Variants of a minibinder designed against ThiS

The target was the thiamine biosynthesis protein ThiS from Bacteroidota.

Target sequence: MKIELNNNPETIEGCNNMTIQELIEYKKYSFKLLVVKINGVLIPKTDYSKASVKEGDEVMILHLMSGG

Starting minibinder: PSIDIRLAAEVVREMIQQGMSAAIIADFVIEVLEAIKDSGDPAVQRRDLELFRTIRYKAVENFGEKNVDEELVDEFKTSFEALAERVLAMHQ

Predicted complex (target, then binder):
Amino acid sequence: MKIELNNNPETIEGCNNMTIQELIEYKKYSFKLLVVKINGVLIPKTDYSKASVKEGDEVMILHLMSGG
Amino acid sequence: PSIDIRLAAEVVREMIQQGMSAAIIADFVIEVLEAIKDSGDPAVQRRDLELFRTIRYKAVENFGEKNVDEELVDEFKTSFEALAERVLAMHQ
């Protein structure tokens, strides 16, 4: 599966889709305050286990805390 | 490190615009308040809290438009003010 993740191409082998929760675990993100969008649509935390990404989707996973 | 409070405010506005439930919006708002409390700069904390209070007003207005149970709205307001007081008290 090929997607755009945070404006970078990402290739995930062995699947045609993945939930947001699975993608967070695949990327090993551990941040508490995440902003998640699929194709510009905001995904609430309670939907991470249901909302899926597929081939060609544009995905944004942002951390609300900035360094510095 | 600090919270991006302007992005957090935009997220709340988007949650409202997308029709998310009051429980989802309230949970996010409370999480943002916790992050403001945990920031290390008192002047930034006070500024961020004042900005975020205007977002609380918009959330409460949206809850009324969706006929959210008044008891749940009161719980949200109480939680918000309790956290806001704790943030302000850190500078006493």
């Amino acid at each position: 599966m090929k997607i755009e993740l945070n404006n970078n191409p990402e290739t995930i082998e062995g699947c045609n889709n993945m939930t947001i929760q699975e993608l967070i675990e695949y990327k090993k993100y551990s941040f508490k305050l995440l902003v998640v969008k699929i194709n510009g649509v905001l995904i609430p935390k309670t939907d991470y286990s249901k909302a899926s990404v597929k081939e060609g989707d544009e995905v944004m996973i942002l951390h609300l805390m900035s360094g510095g | 490190p600090s919270i991006d409070i302007r992005l957090a405010a935009e997220v709340v506005r988007e949650m409202i615009q997308q029709g998310m439930s009051a429980a989802i919006i309230a949970d996010f708002v409370i999480e943002v308040l916790e992050a403001i409390k945990d920031s290390g700069d008192p002047a930034v904390q006070r500024r961020d809290l004042e900005l975020f209070r205007t977002i609380r007003y918009k959330a409460v207005e949206n809850f009324g438009e969706k006929n959210v149970d008044e008891e749940l709205v009161d719980e949200f307001k109480t939680s918000f003010e309790a956290l806001a007081e704790r943030v302000l008290a850190m500078h006493q």

The structures and binding outcomes described here all came from computational prediction, and none was measured.

The first variant combined D4K and E14F in the starting binder, and predicted affinity fell. In the parent, Asp4 formed a backbone hydrogen bond with target Leu64, and Glu14 in helix 1 formed a salt bridge with target Lys37. The variant could not be placed reliably on the target. Phenylalanine cannot supply that charge pair, but either mutation may have been responsible, and neither was kept.

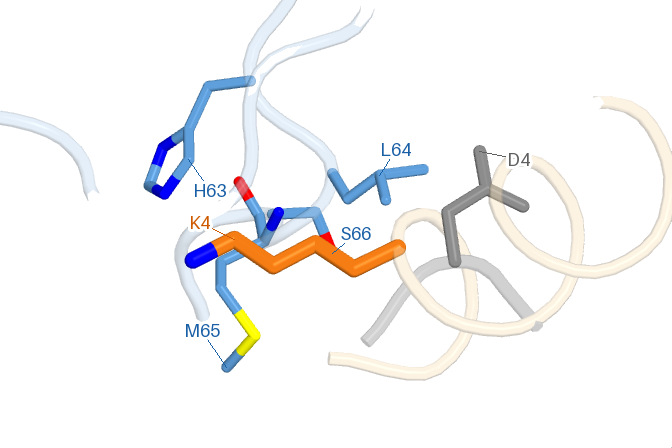
D4K overlaid on the parent's pose near target Leu64, Met65 and Ser66, with the old side chain gray, the new one orange and target residues blue. These views use one predicted model apiece and draw its polar contacts as dashes; some don't hold up in repeat predictions, and the text doesn't count them.

I3M, in the binder's N-terminal loop, was predicted to be tolerated. Ile3 had rested against target Met65, and the longer methionine also reached Leu64, while binder Ser2 lost one hydrogen bond to target Ser66. Gain and loss may have cancelled, and the parent stayed unchanged.

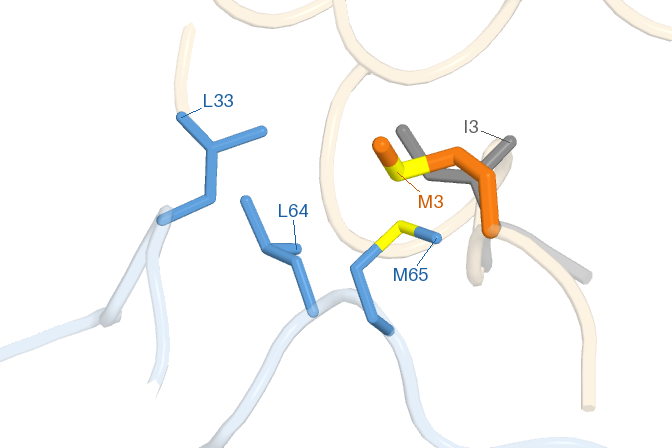
I3M beside target Leu33, Leu64 and Met65.

With V11T in helix 1, the modelled interface improved. Valine had contacted target Val35, whereas threonine, similar in shape but carrying a hydroxyl, met both Val35 and Leu42. Binder Leu7 gained contacts with target Val35 and Leu62, and binder Ala8 with target Leu64, although Ser2 again lost a hydrogen bond to target Ser66. The helix appeared to settle more closely on this hydrophobic patch. This variant became the parent.

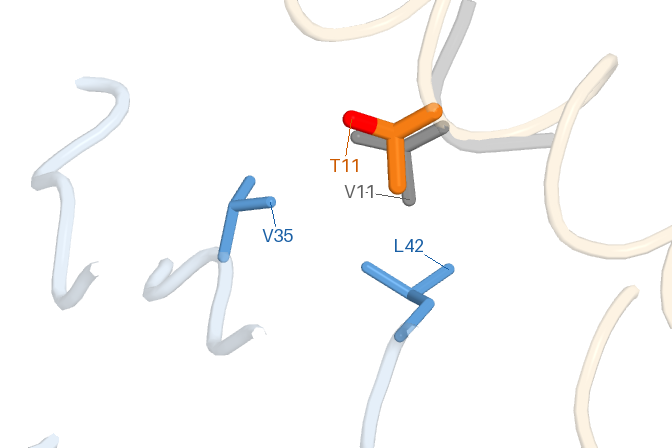
V11T with target Val35 and Leu42.

The pair I3V and D4Y was predicted to impair binding. The shorter Val3 no longer reached target Met65. Tyr4 lay against target Leu64, Met65 and Ser66, but the backbone hydrogen bonds from binder residues 2 and 4 were lost, along with two helix 1 contacts. Side-chain packing seemingly could not replace the main-chain pairing, though the two mutations were not separated. Both were discarded.

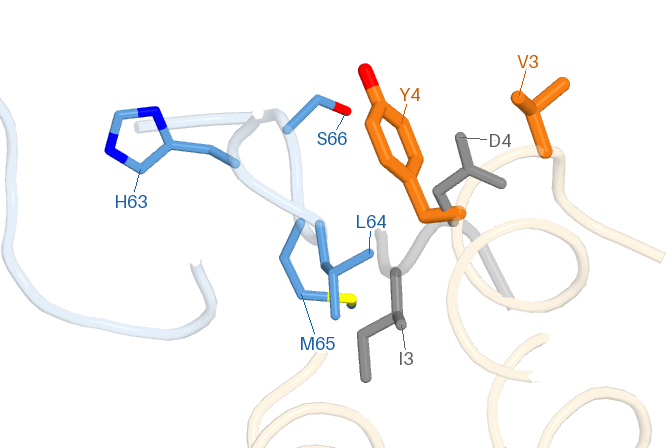
I3V and D4Y alongside target His63, Leu64, Met65 and Ser66.

A variant carrying F28Y in helix 2 was predicted to bind more weakly. Both rings contacted target Leu64, so the contacts did not explain the difference. The added hydroxyl may have been costly to accommodate beside a nonpolar side chain. Phe28 was retained.

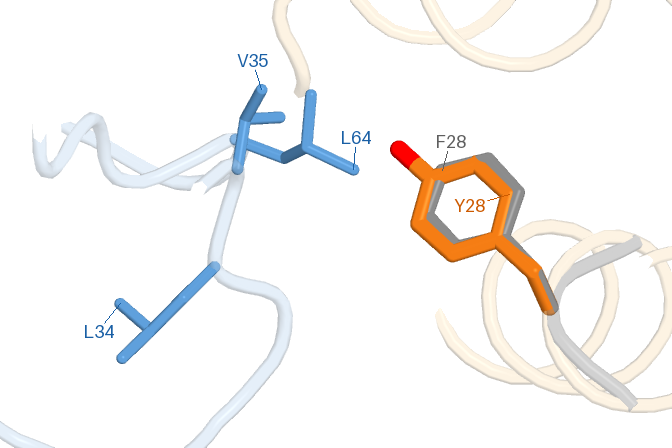
F28Y near target Leu34, Val35 and Leu64.

S39L, also in helix 2, produced a large rise in predicted affinity. Neither serine nor leucine made a persistent contact with the target. Elsewhere, binder Pro1, Glu14 and Phe28 gained contacts with target Met65, Leu42 and Val35, respectively, and binder Ala8 parted from target Leu64. Leucine favors helices and packs more readily than serine, so it may have acted by stabilizing the binder's own fold. The mutation was carried forward with V11T.

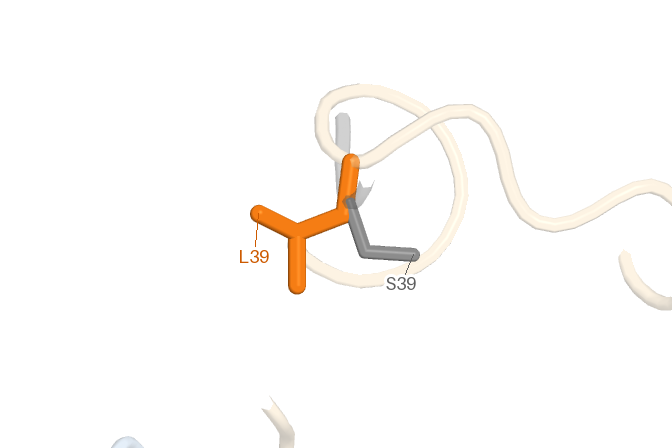
S39L, with no target residue near enough to be shown.

The modelled interface deteriorated with L7F in helix 1. Phenylalanine touched the same target residues as leucine, namely Val35, Leu62 and Leu64, and binder Ala8 regained its contact with Leu64. Nothing in these contacts accounted for the decline, although a rigid ring may fit among three branched side chains less well than leucine does. The parent kept Leu7.

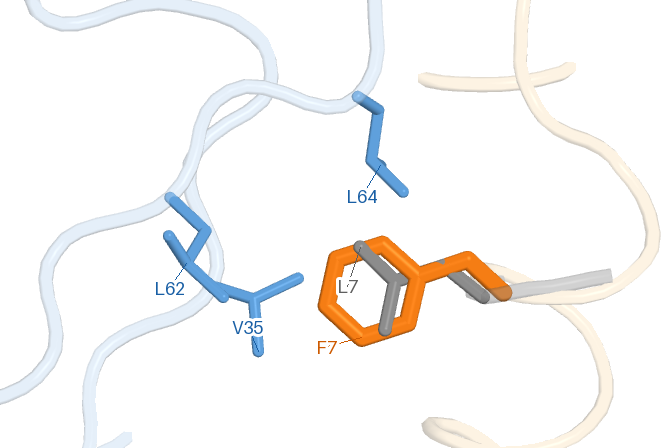
L7F among target Val35, Leu62 and Leu64.

Together, E14W and E31Y were predicted to be severely damaging. In the parent, Glu14 paired with target Lys37 and touched Leu42, while Glu31 paired with target Lys45 and engaged Leu33 through packing and a hydrogen bond to its backbone. No dependable binding geometry emerged for the variant. Removing both acidic partners of the target's lysines was a likely cause, though the share of each mutation was unknown. Both glutamates were kept.

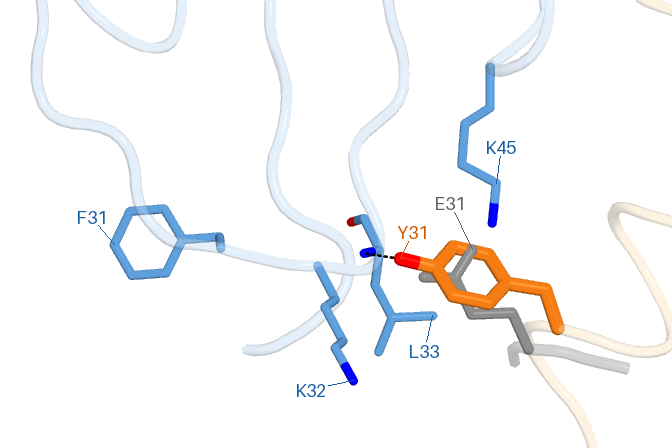
E31Y with target Phe31, Lys32, Leu33 and Lys45.

When the reversion T11V was made, predicted affinity fell. Valine now touched target Val35 and Leu42, just as threonine did, but binder Leu7 lost its contacts with target Val35 and Leu62, and binder Phe28 also lost Val35. This suggested that threonine helped mainly by positioning other binder residues, and Thr11 remained in the parent.

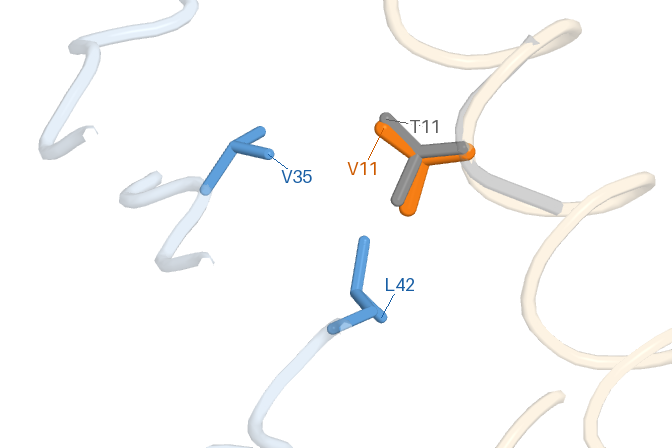
T11V next to target Val35 and Leu42.

F63A left predicted affinity essentially unchanged. This binder loop position had no lasting contact with the target as either residue, consistent with the ring being dispensable for the modelled interface. The variant did not replace the parent.

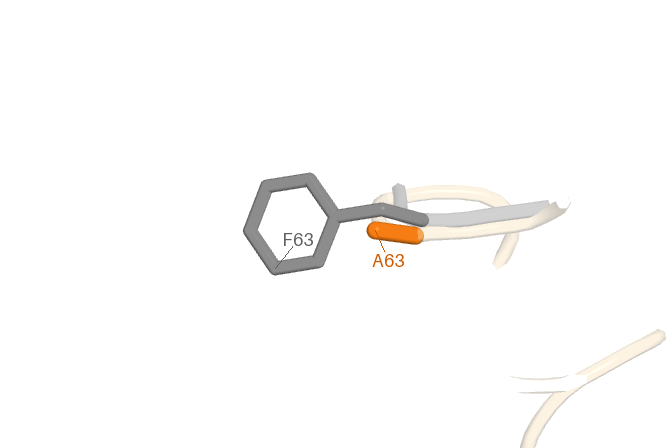
F63A, with no target residue within drawing range.

Combining M20S with A35F was predicted to impair binding greatly. Met20, in the loop between helices 1 and 2, had covered target Leu42 and Pro44, and the small, polar serine held neither. In helix 2, Phe35 kept alanine's contact with target Leu33 and added Met65. Binder Ile3 also gained target Leu64, while binder Pro1 lost target Gly68. Lost hydrophobic cover, crowding by the new ring, or both could explain the result. Neither mutation was adopted.

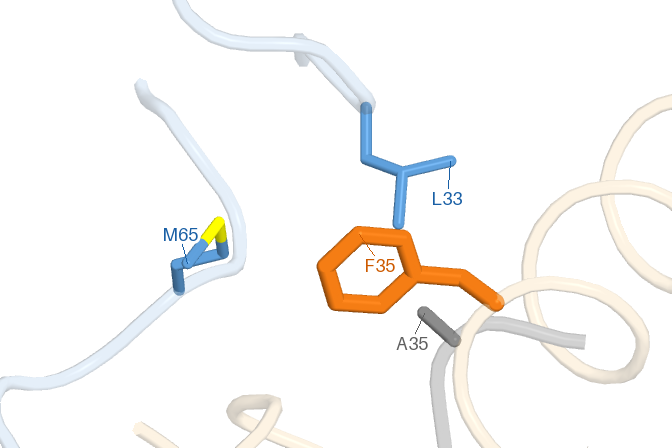
A35F beside target Leu33 and Met65.

The variant with P1D and M15V was predicted to bind far more weakly. Pro1 of the parent lay against target Met65 and Gly68, whereas Met15 in helix 1 only grazed target Leu42. The variant's placement was too uncertain for its contacts to be assigned. A charge at a nonpolar contact, or a β-branched residue within the helix, could each have been unfavorable. The parent was retained.

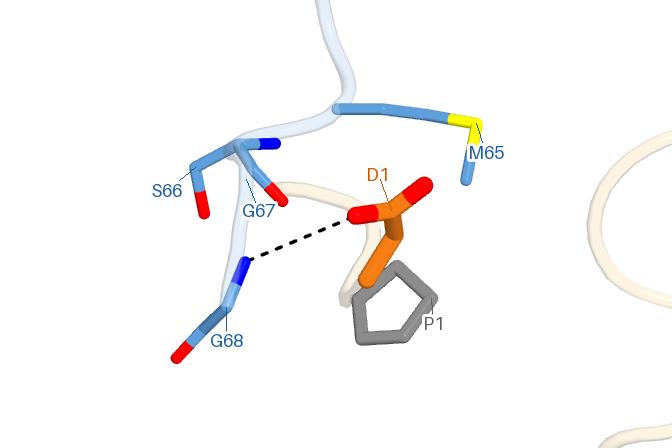
P1D near target Met65, Ser66, Gly67 and Gly68.

D4G caused a steep fall in predicted affinity. The backbone hydrogen bond to target Leu64 survived, and binder Ala8 gained a contact with that residue, so the contacts offered no explanation. Glycine may have made the N-terminal loop more flexible and therefore costlier to order against the target. Asp4 stayed.

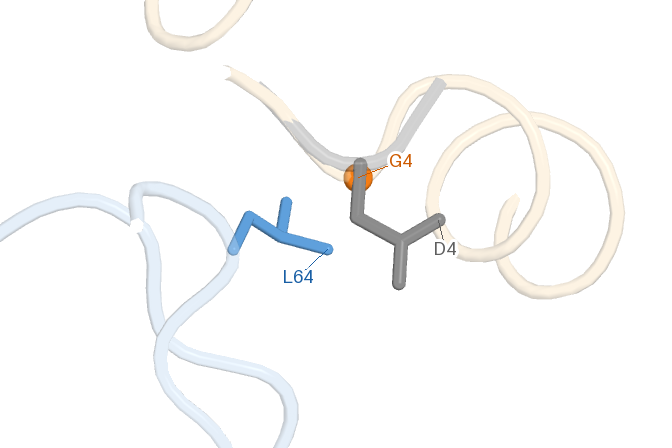
D4G with target Leu64.

K37Y, in helix 2 of the binder, was predicted to be advantageous. Neither the lysine nor the tyrosine engaged the target steadily, and the interface contacts were unaltered. Any benefit was presumably indirect, perhaps through packing within the binder or reduced positive charge near a lysine-bearing target site. This variant became the parent.

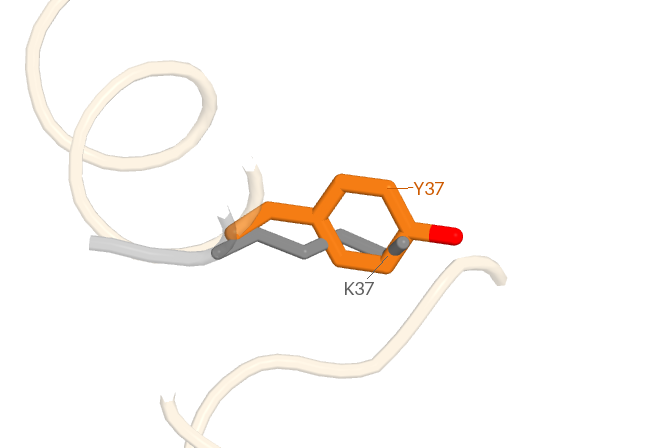
Binder mutation K37Y, too far from the target for any of its residues to appear.

F63A was then paired with F76L, and the modelled interface improved. Neither the loop position 63 nor position 76 in helix 4 contacted the target consistently, before or after mutation. Because F63A alone had been neutral in an earlier parent, F76L or the combination may have adjusted the binder's internal packing, but F76L was not tested alone. Both mutations were carried forward.

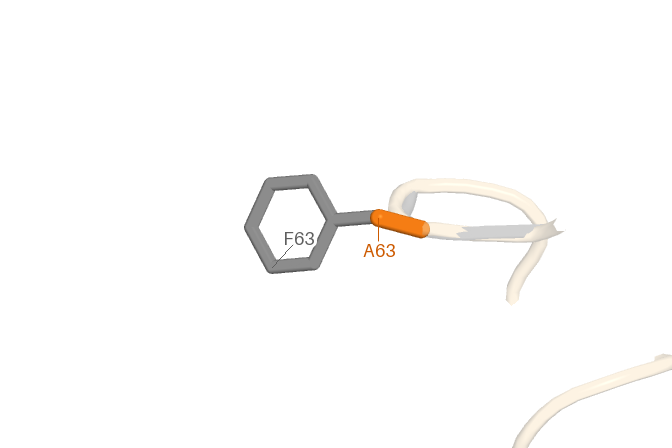
F63A in the paired variant, with no target residue close enough to draw.

With I3Y and A35L, the modelled interface deteriorated sharply. Ile3 had packed against target Met65, but tyrosine only brushed Leu64, Met65 and Ser66. Leu35 kept the contact with target Leu33 and extended to Met65. Binder Pro1 lost both its contacts and Asp4 lost its packing against target Leu64, although binder Met15 gained target Leu42. The two larger side chains may have displaced the N-terminal loop, but their effects could not be separated. Both were rejected.

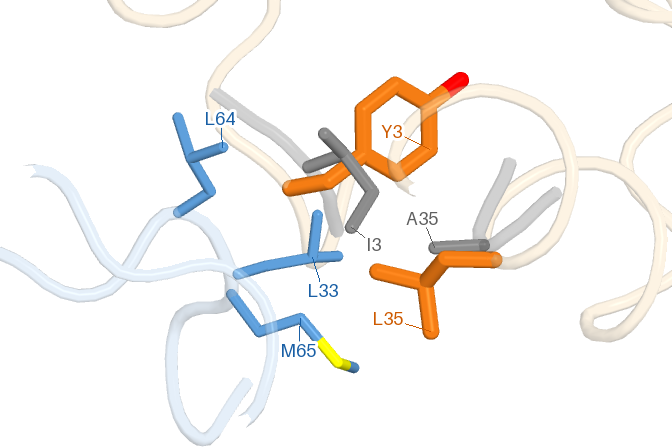
I3Y and A35L around target Leu33, Leu64 and Met65.

The best design overall carried V11T, K37Y, S39L, F63A and F76L, and was predicted to bind far more tightly than the starting binder, with a confidently modelled interface.

Final sequence: PSIDIRLAAETVREMIQQGMSAAIIADFVIEVLEAIYDLGDPAVQRRDLELFRTIRYKAVENAGEKNVDEELVDELKTSFEALAERVLAMHQ

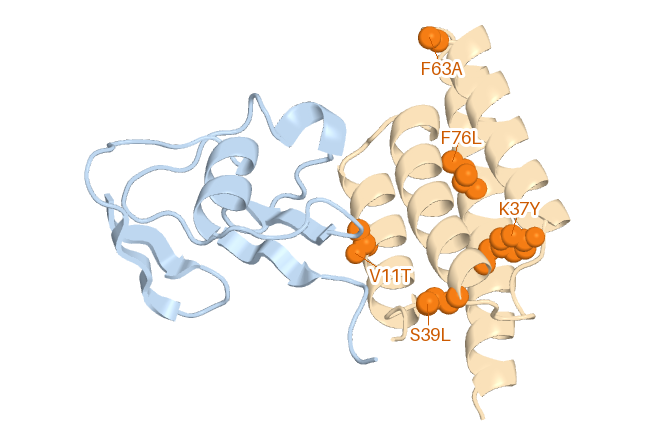
The final complex, with the target pale blue, the binder pale orange and side chains that differ from the start as orange spheres.

The predictions favored a binder that covered the target's hydrophobic patch of Val35, Leu42, Pro44, Leu62 and Leu64 with Leu7, Thr11, Met20, Ile24 and Phe28. Fit appeared to matter more than bulk: leucine was preferred to phenylalanine at position 7, threonine to valine at 11, and phenylalanine to tyrosine at 28. Around this patch, acidic binder residues 14 and 31 paired with target Lys37 and Lys45, and binder Gln18 hydrogen-bonded to the backbone of target Leu42. The binder's N-terminal loop paired its backbone with target Leu64 and Ser66, and fared best with Pro1, isoleucine or methionine at position 3, and Asp4.

The predictions disfavored glycine at binder position 4. On the evidence of paired mutations only, they also disfavored aromatic replacements for the two glutamates or for residues 3 and 4, a small polar residue at 20, and bulky residues in place of Ala35. Away from the interface, they favored Tyr37, Leu39, and Ala63 together with Leu76, probably as support for the fold that presented the binding surface.